# Substitutions in a nanobody against an RNA polymerase alpha C-terminal domain protein

The target was the RNA polymerase alpha subunit C-terminal domain-containing protein from Candidatus Yonathbacteria.

Target sequence: MIARLLQKQPGTADVIKQGLNDGYQPSTRTMLNIGPNLCSHMRENGIKTVRDLALLRKEKLYEILSKRDNPPEDLAVIEKALTEVGLKMGMTRDEFNRYKKASQP

Starting nanobody, numbered sequentially rather than by an antibody scheme: QVQLVESGGGLVQAGGSLRLSCGASGTIASFRSVGWYRQASGKQRELVASIDRRGSTFYADSVKGRFTISRDNAKNTVYLQMNSLKPEDTAVYYCKATIRRGGELYDYWGQGTQVTVSS

Predicted complex (target, then binder):
Amino acid sequence: MIARLLQKQPGTADVIKQGLNDGYQPSTRTMLNIGPNLCSHMRENGIKTVRDLALLRKEKLYEILSKRDNPPEDLAVIEKALTEVGLKMGMTRDEFNRYKKASQP
Amino acid sequence: QVQLVESGGGLVQAGGSLRLSCGASGTIASFRSVGWYRQASGKQRELVASIDRRGSTFYADSVKGRFTISRDNAKNTVYLQMNSLKPEDTAVYYCKATIRRGGELYDYWGQGTQVTVSS
């Protein structure tokens, strides 16, 4: 049996979880599909890591986005990007810890 | 200069309803957005609901499904319909308008209206 055919390739969520378990804080810039302009706006407001974003209350994020031209679209982009990696806004520390510990393929 | 006046606050039993009104001295159809915020004693002011010029709405998760923000341009008023009220909804509620003028954003706040939800 060919070893490559039996190995699962890591998805983005698996990369995030591995980094978290290794003591690394994966960044929104490298891990999330949110575009460079929106990402820079978030970073200027202190949202740099995937953990920063997942633990952030949705209403607080919306306030940060409110200075931009289209906050509802920006929020939708961010929520979609989190969902694609198995996360959501407003996670508790316990919820995030369970995500971090979940099985990797 | 925009002035905002909130009304409709008061004391209500848990499970009850209230409708808050935010009247404005400017034309609300031209505002970039109008939002409702609340501040409970000892806590930071937090966004509850917002409506923009296009009619797109935002709700905090703690109120989604129970609160509805709406705009009546003919009455120049923004409403917050609050249903299924809980004691944790007790707070001073503020209206905020955001207006773009000359490329700048300006925020205007109302004075607030007290909402108290008894158990």

All structures were computed, and the binding outcomes drawn from them were predictions, not measurements.

## Mutant 1: p.Phe58Trp

What p.Phe58Trp did was reduce predicted binding. In the starting binder, Phe58 of CDR2 lay against the target's helical residues Lys58, Glu59, Tyr62 and Leu75. The mutant could not be placed reliably, so its contacts were unknown, but the larger indole may have been too bulky for this site. The starting design remained the incumbent, the best design so far.

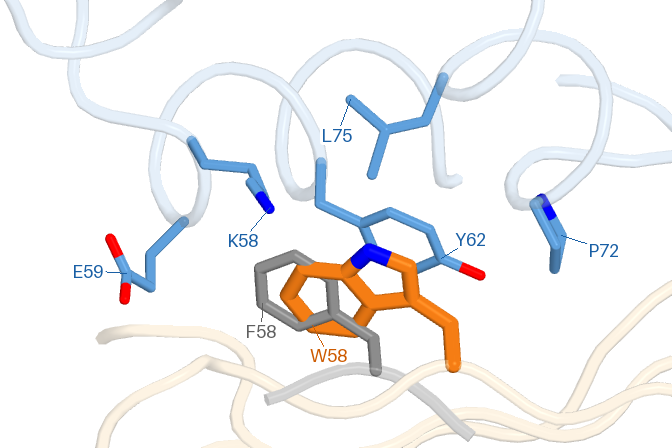
The p.Phe58Trp site, with the old side chain in gray, the new one in orange, and target Lys58, Glu59, Tyr62, Pro72 and Leu75 in blue. Here and below, any dashes link polar atoms that lie close in one sampled model; only those that persist from model to model count as bonds in the text.

## Mutant 2: p.Leu105Trp

The substitution p.Leu105Trp amounted to a large upgrade to predicted binding. Leu105 in CDR3 had touched only target Lys67, whereas tryptophan covered both Lys67 and Arg68. A broad aromatic face suits such long, positively charged side chains. Binder Thr98 also settled against target Lys67, and binder Asp107 formed a salt bridge to it. Together these gains apparently outweighed a lost hydrogen bond from binder Arg32 to the target's Arg68 backbone. This mutant became the incumbent.

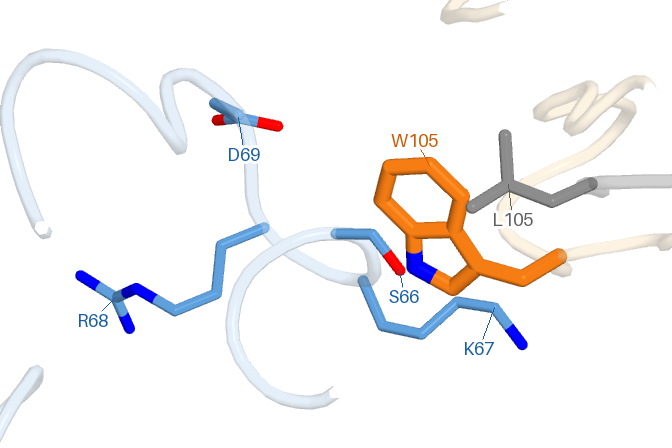
The p.Leu105Trp site beside target Ser66, Lys67, Arg68 and Asp69.

## Mutant 3: p.Asp52His/p.Asp107Leu

Edited by p.Asp52His/p.Asp107Leu, the binder was expected to bind less strongly than the incumbent. In CDR2, Asp52 had only grazed target Pro72, while histidine met Asp69 and Pro71 and hydrogen-bonded to the Arg68 backbone. In CDR3, Leu107 gave up the salt bridge to target Lys67. The pose shifted, with binder Arg32 bonding to the Lys67 backbone and binder Arg100 losing its bridge to target Asp69. The lost charge pairs plausibly dominated, though neither substitution was tested alone. Neither was kept.

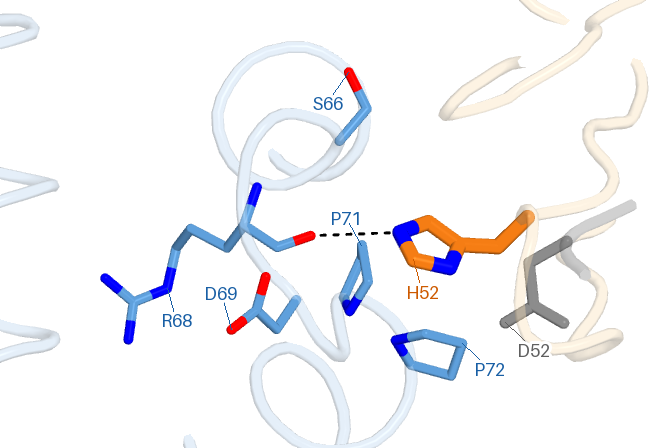
The p.Asp52His site with target Ser66, Arg68, Asp69, Pro71 and Pro72.

## Mutant 4: p.Ile99Leu

Compared with the incumbent, p.Ile99Leu was predicted to reduce affinity. Neither side chain at this CDR3 position made lasting contact with the target, but the neighboring Thr98 lost its contact with target Lys67. Moving the side chain's branch point may have altered how the loop sat. Ile99 stayed.

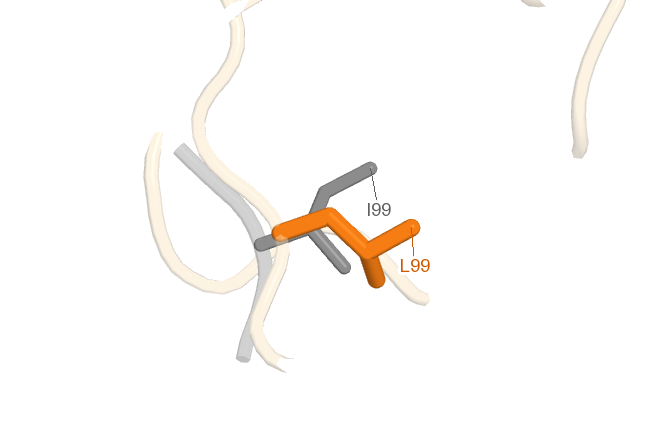
The p.Ile99Leu site, with no target residue near enough to be drawn.

## Mutant 5: p.Arg53Lys/p.Trp105Leu

The p.Arg53Lys/p.Trp105Leu variant was modelled as binding less tightly than the incumbent. Position 53 in CDR2 had no stable target contact with either residue. Returning to Leu105 removed its contact with target Arg68 and that of binder Thr98 with target Lys67, although binder Arg32 regained its bond to the Arg68 backbone. This largely reversed mutant 2, making the missing tryptophan the likelier cause. The incumbent stood.

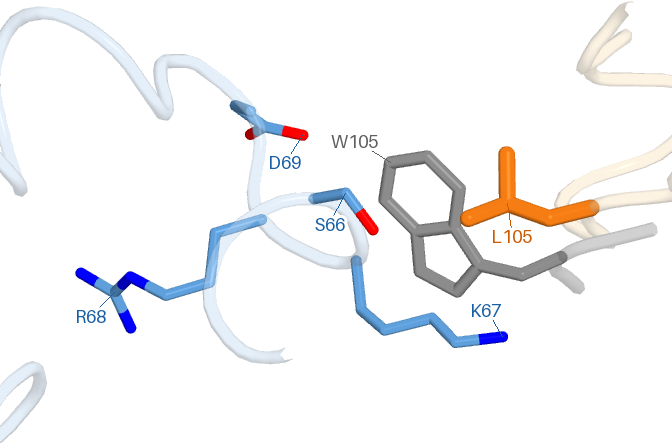
The p.Trp105Leu site with target Ser66, Lys67, Arg68 and Asp69.

## Mutant 6: p.Arg53Lys/p.Ser56Ala

In essence, p.Arg53Lys/p.Ser56Ala boosted predicted binding. Within CDR2, position 53 still did not engage the target, and Ala56 only brushed target Pro72, where serine had rested more fully. The one gain was a hydrogen bond from framework Tyr37 to target Glu63. The local contacts did not explain the improvement, and neither substitution could be credited alone. Both joined Trp105 in the new incumbent.

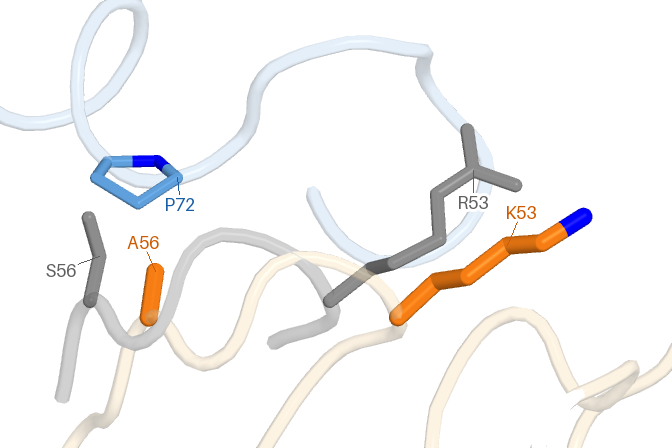
The p.Arg53Lys/p.Ser56Ala sites with target Pro72.

## Mutant 7: p.Ser50Tyr/p.Arg54Lys

The pair p.Ser50Tyr/p.Arg54Lys was a large downgrade to predicted binding. Ser50 in CDR2 had scarcely reached target Tyr62, while tyrosine pressed against Tyr62 and Ser66. Binder position 54 remained at the fringe of target Asp69. In the framework, Asp61 lost its salt bridge to target Lys58, though Glu46 also left the like-charged target Glu59. The added ring may have wedged the surfaces out of register, but its effect was not isolated. Both substitutions were dropped.

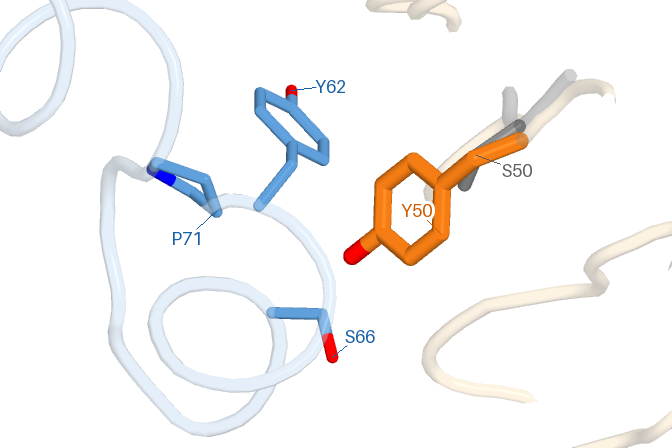
The p.Ser50Tyr site with target Tyr62, Ser66 and Pro71.

## Mutant 8: p.Asp52Ser/p.Asp107Ile

With p.Asp52Ser/p.Asp107Ile, the binder was expected to bind far less strongly. Its Asp52 had made only glancing contact with target Pro72, whereas its Asp107 had paired with target Lys67. No dependable complex emerged for the mutant, so new contacts could not be read. Isoleucine cannot form that salt bridge, which offered one possible explanation, consistent with mutant 3. The incumbent was retained.

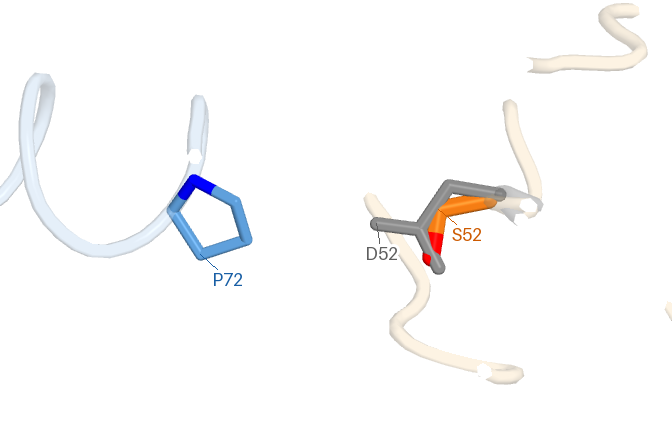
The p.Asp52Ser site near target Pro72, with the mutant overlaid on the incumbent's pose.

## Mutant 9: p.Asp52Glu

Relative to the incumbent, p.Asp52Glu was predicted to leave affinity about the same. The extra methylene let this CDR2 residue, previously just touching target Pro72, hydrogen-bond to Tyr62 and lie against Pro71 and Pro72. Binder Ala56 also closed onto Pro72, but binder Tyr37 lost its hydrogen bond to target Glu63. The gains and the loss may have cancelled, and the incumbent did not change.

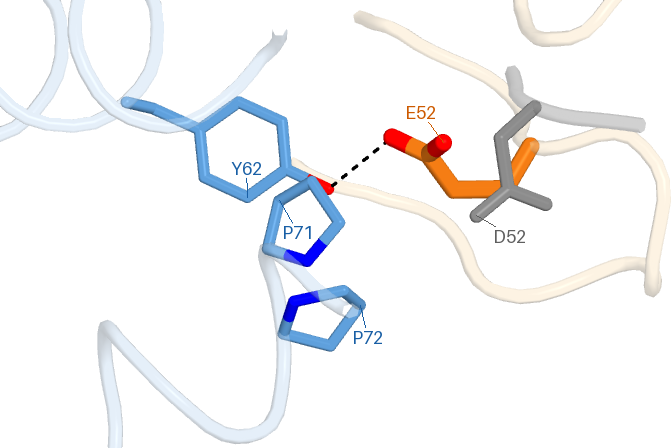
The p.Asp52Glu site with target Tyr62, Pro71 and Pro72.

## Mutant 10: p.Arg32Lys/p.Asp52Glu

The p.Arg32Lys/p.Asp52Glu variant was computed to bind more tightly than the incumbent. Arg32 in CDR1 had formed a salt bridge with target Asp69; lysine instead leaned on Asp69 and hydrogen-bonded to the Arg68 backbone. The contact changes of mutant 9 recurred, and framework Leu47 additionally gained packing and a backbone hydrogen bond with target Glu63.

Because Glu52 alone had been neutral, Lys32 made the difference in this background, perhaps because its compact amine fitted the target loop better. Whether it would help without Glu52 was untested. Both were carried into the new incumbent.

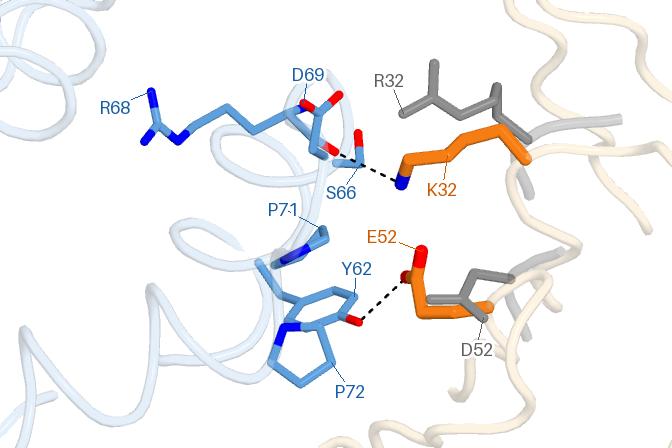
The p.Arg32Lys/p.Asp52Glu sites with target Tyr62, Arg68, Asp69, Pro71 and Pro72.

## Mutant 11: p.Arg100Thr

What p.Arg100Thr did was cut predicted binding sharply. Arg100 in CDR3 had formed a salt bridge with target Asp69, and the short, neutral threonine made no lasting contact in its place. Binder Lys32 lost its hold on Asp69 too. This acidic loop residue appeared to need a long, positive partner, and Arg100 was kept.

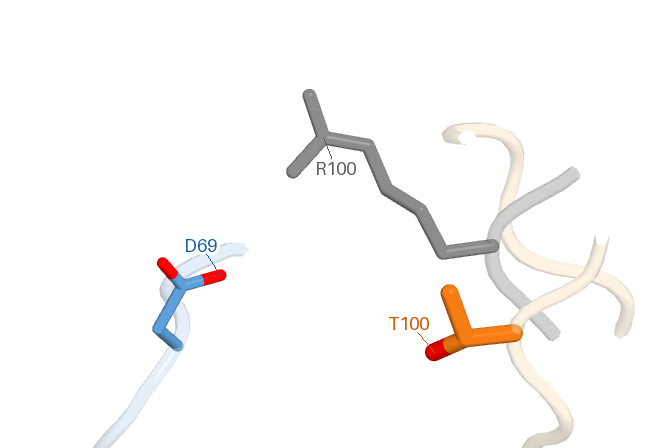
The p.Arg100Thr site with target Asp69.

## Mutant 12: p.Ala56Val

The substitution p.Ala56Val was roughly neutral for predicted binding. Both alanine and valine at this CDR2 position rested on target Pro72, and no other contact changed. The site seemed to accommodate the extra bulk without benefiting from it. The incumbent kept Ala56.

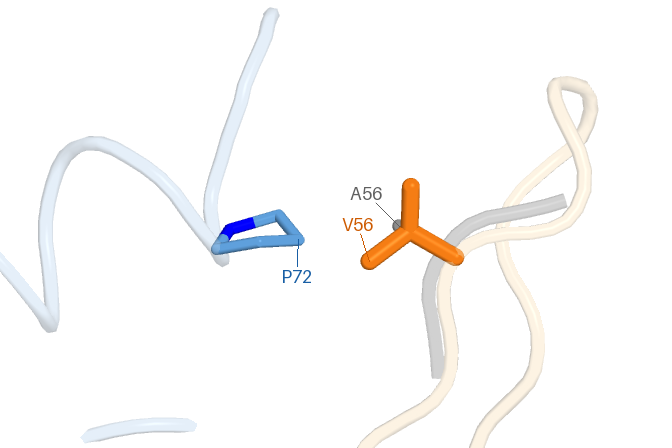
The p.Ala56Val site with target Pro72.

## Mutant 13: p.Lys32Arg/p.Trp105Phe

Once edited by p.Lys32Arg/p.Trp105Phe, the binder was expected to bind less strongly. Its Arg32 kept the bond to the target's Arg68 backbone and traded packing against Asp69 for a backbone hydrogen bond there and contact with Pro71. Its Phe105 reached target Lys67 but no longer Arg68. Binder Glu52 and Thr98 lost contact with target Pro71 and Lys67, respectively. The smaller ring resembled leucine in its contacts, although either substitution could have contributed to the decline. Neither was adopted.

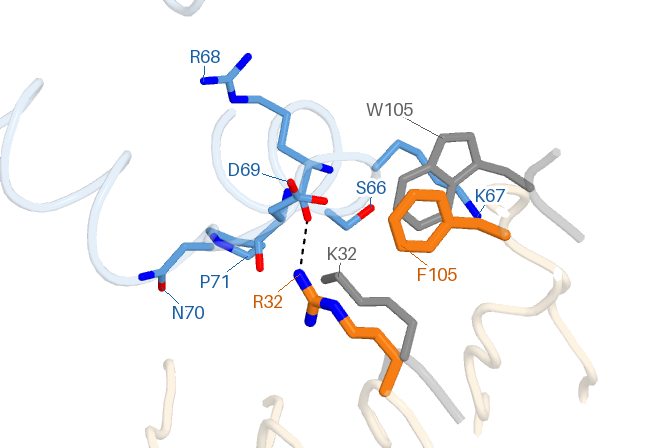
The p.Lys32Arg/p.Trp105Phe sites along the target segment from Ser66 to Pro71.

## Mutant 14: p.Lys32Gly/p.Ser50Val

Against the incumbent, p.Lys32Gly/p.Ser50Val was predicted to reduce affinity greatly. Glycine removed the CDR1 side chain that had engaged target Arg68 and Asp69, while valine put a branched, nonpolar group where binder Ser50 had skimmed target Tyr62. The mutant's placement was too uncertain to show whether lost contacts, loop flexibility or crowding mattered most. The incumbent stood.

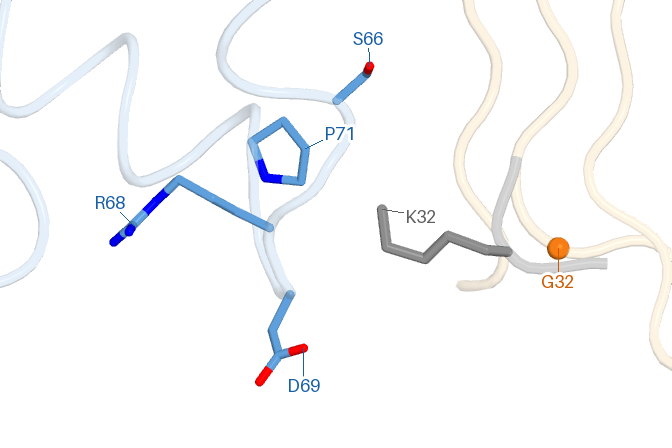
The p.Lys32Gly site, overlaid on the incumbent's pose, with target Ser66, Arg68, Asp69 and Pro71.

## Mutant 15: p.Ser50Phe/p.Glu52Trp

The p.Ser50Phe/p.Glu52Trp variant was modelled as binding far less tightly than the incumbent. In CDR2, Phe50 met target Ser66, and Trp52 kept contact with target Pro71 and Pro72 but lacked glutamate's hydrogen bond to Tyr62. Binder Leu47 also came off Tyr62, binder Glu46 moved away from target Glu59, and binder Lys32 exchanged its bond to the target's Arg68 backbone for a salt bridge with Asp69. Two large rings probably overfilled this region, and neither was kept.

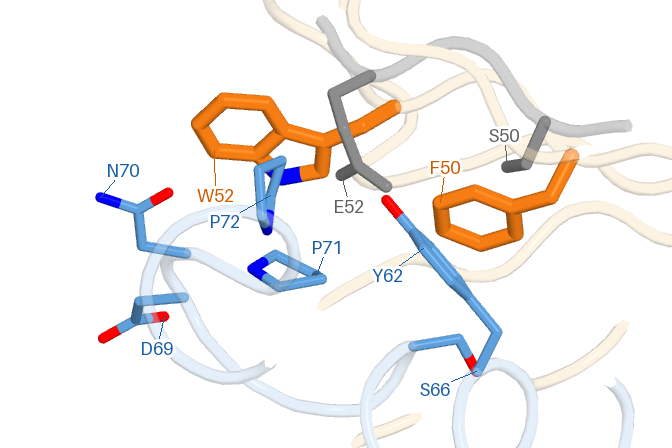
The p.Ser50Phe/p.Glu52Trp sites with target Tyr62, Ser66, Asp69, Pro71 and Pro72.

## Mutant 16: p.Asp107Phe

The substitution p.Asp107Phe represented a downgrade to predicted binding. Phenylalanine in CDR3 still lay against target Lys67 but could not replace the salt bridge. Binder Thr98 lost contact with that lysine, and binder Arg100 lost its bridge to target Asp69. As the only isolated change at position 107, it suggested that aspartate both paired with the lysine and helped position the loop. Asp107 stayed.

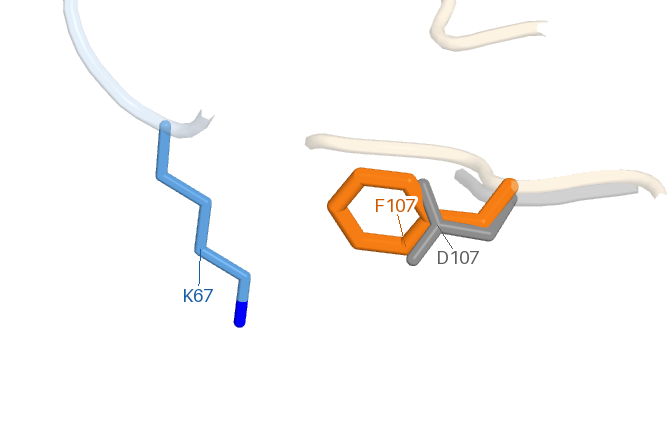
The p.Asp107Phe site with target Lys67.

## Mutant 17: p.Val34Leu/p.Trp105Leu

Taken together, p.Val34Leu/p.Trp105Leu lowered predicted binding. Position 34 in CDR1 had no persistent target contact before or after. Leu105 again fell short of target Arg68, and binder Thr98 again parted from target Lys67. Binder Lys32 gained a bond to the target's Ser66 backbone but left Asp69. The resemblance to mutant 5 pointed to the lost tryptophan, without excluding an effect of Leu34. The incumbent was unchanged.

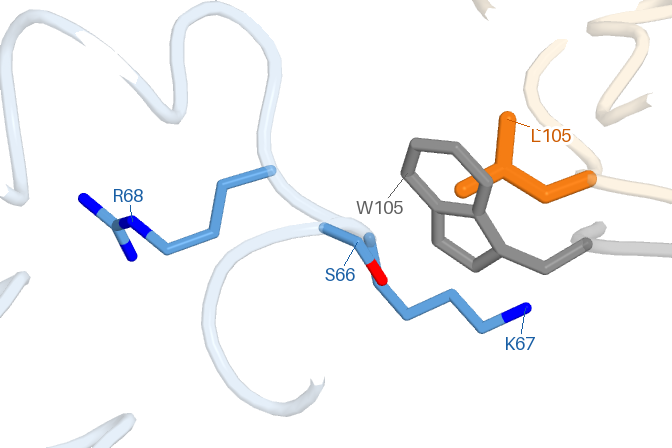
The p.Trp105Leu site with target Ser66, Lys67 and Arg68.

## The design with p.Arg32Lys/p.Asp52Glu/p.Arg53Lys/p.Ser56Ala/p.Leu105Trp

Mutant 10 was the best design overall. It was predicted to bind far better than the starting nanobody, and its interface was modelled with confidence.

Final sequence: QVQLVESGGGLVQAGGSLRLSCGASGTIASFKSVGWYRQASGKQRELVASIEKRGATFYADSVKGRFTISRDNAKNTVYLQMNSLKPEDTAVYYCKATIRRGGEWYDYWGQGTQVTVSS

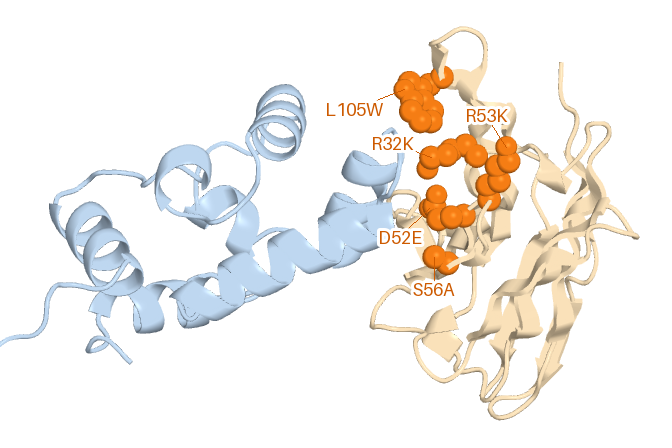
The whole final complex, with the target in pale blue, the binder in pale orange and the side chains that differ from the start as orange spheres.

## What the predictions favored

The clearest preferences lay at the target's Lys67, Arg68 and Asp69 loop. The predictions favored tryptophan at binder position 105, spanning both basic residues, with Asp107 and Arg100 supplying opposite charges for Lys67 and Asp69. Lysine was preferred at binder position 32, at least alongside a Glu52 that reached target Tyr62, Pro71 and Pro72. Every mutant seen to lose the contact between binder Thr98 and target Lys67 fared worse.

On the target's helical surface, binder Phe58 covered Lys58, Glu59, Tyr62 and Leu75. Framework Tyr37, Leu47 and Ala60 added packing, and framework Asp61 paired with target Lys58, although these positions were never varied. Binder position 56 accepted alanine or valine against target Pro72.

The predictions disfavored enlarging binder Phe58 to tryptophan, shrinking Trp105, removing the charge at 100 or 107, and even exchanging Ile99 for leucine. Every mutant with a larger residue at binder position 50 did far worse, always with a second substitution present, so serine remained the safer choice. Overall, the modelled target rewarded matched charges and a broad aromatic face at its loop, and appeared to leave little room for added rings near its Tyr62.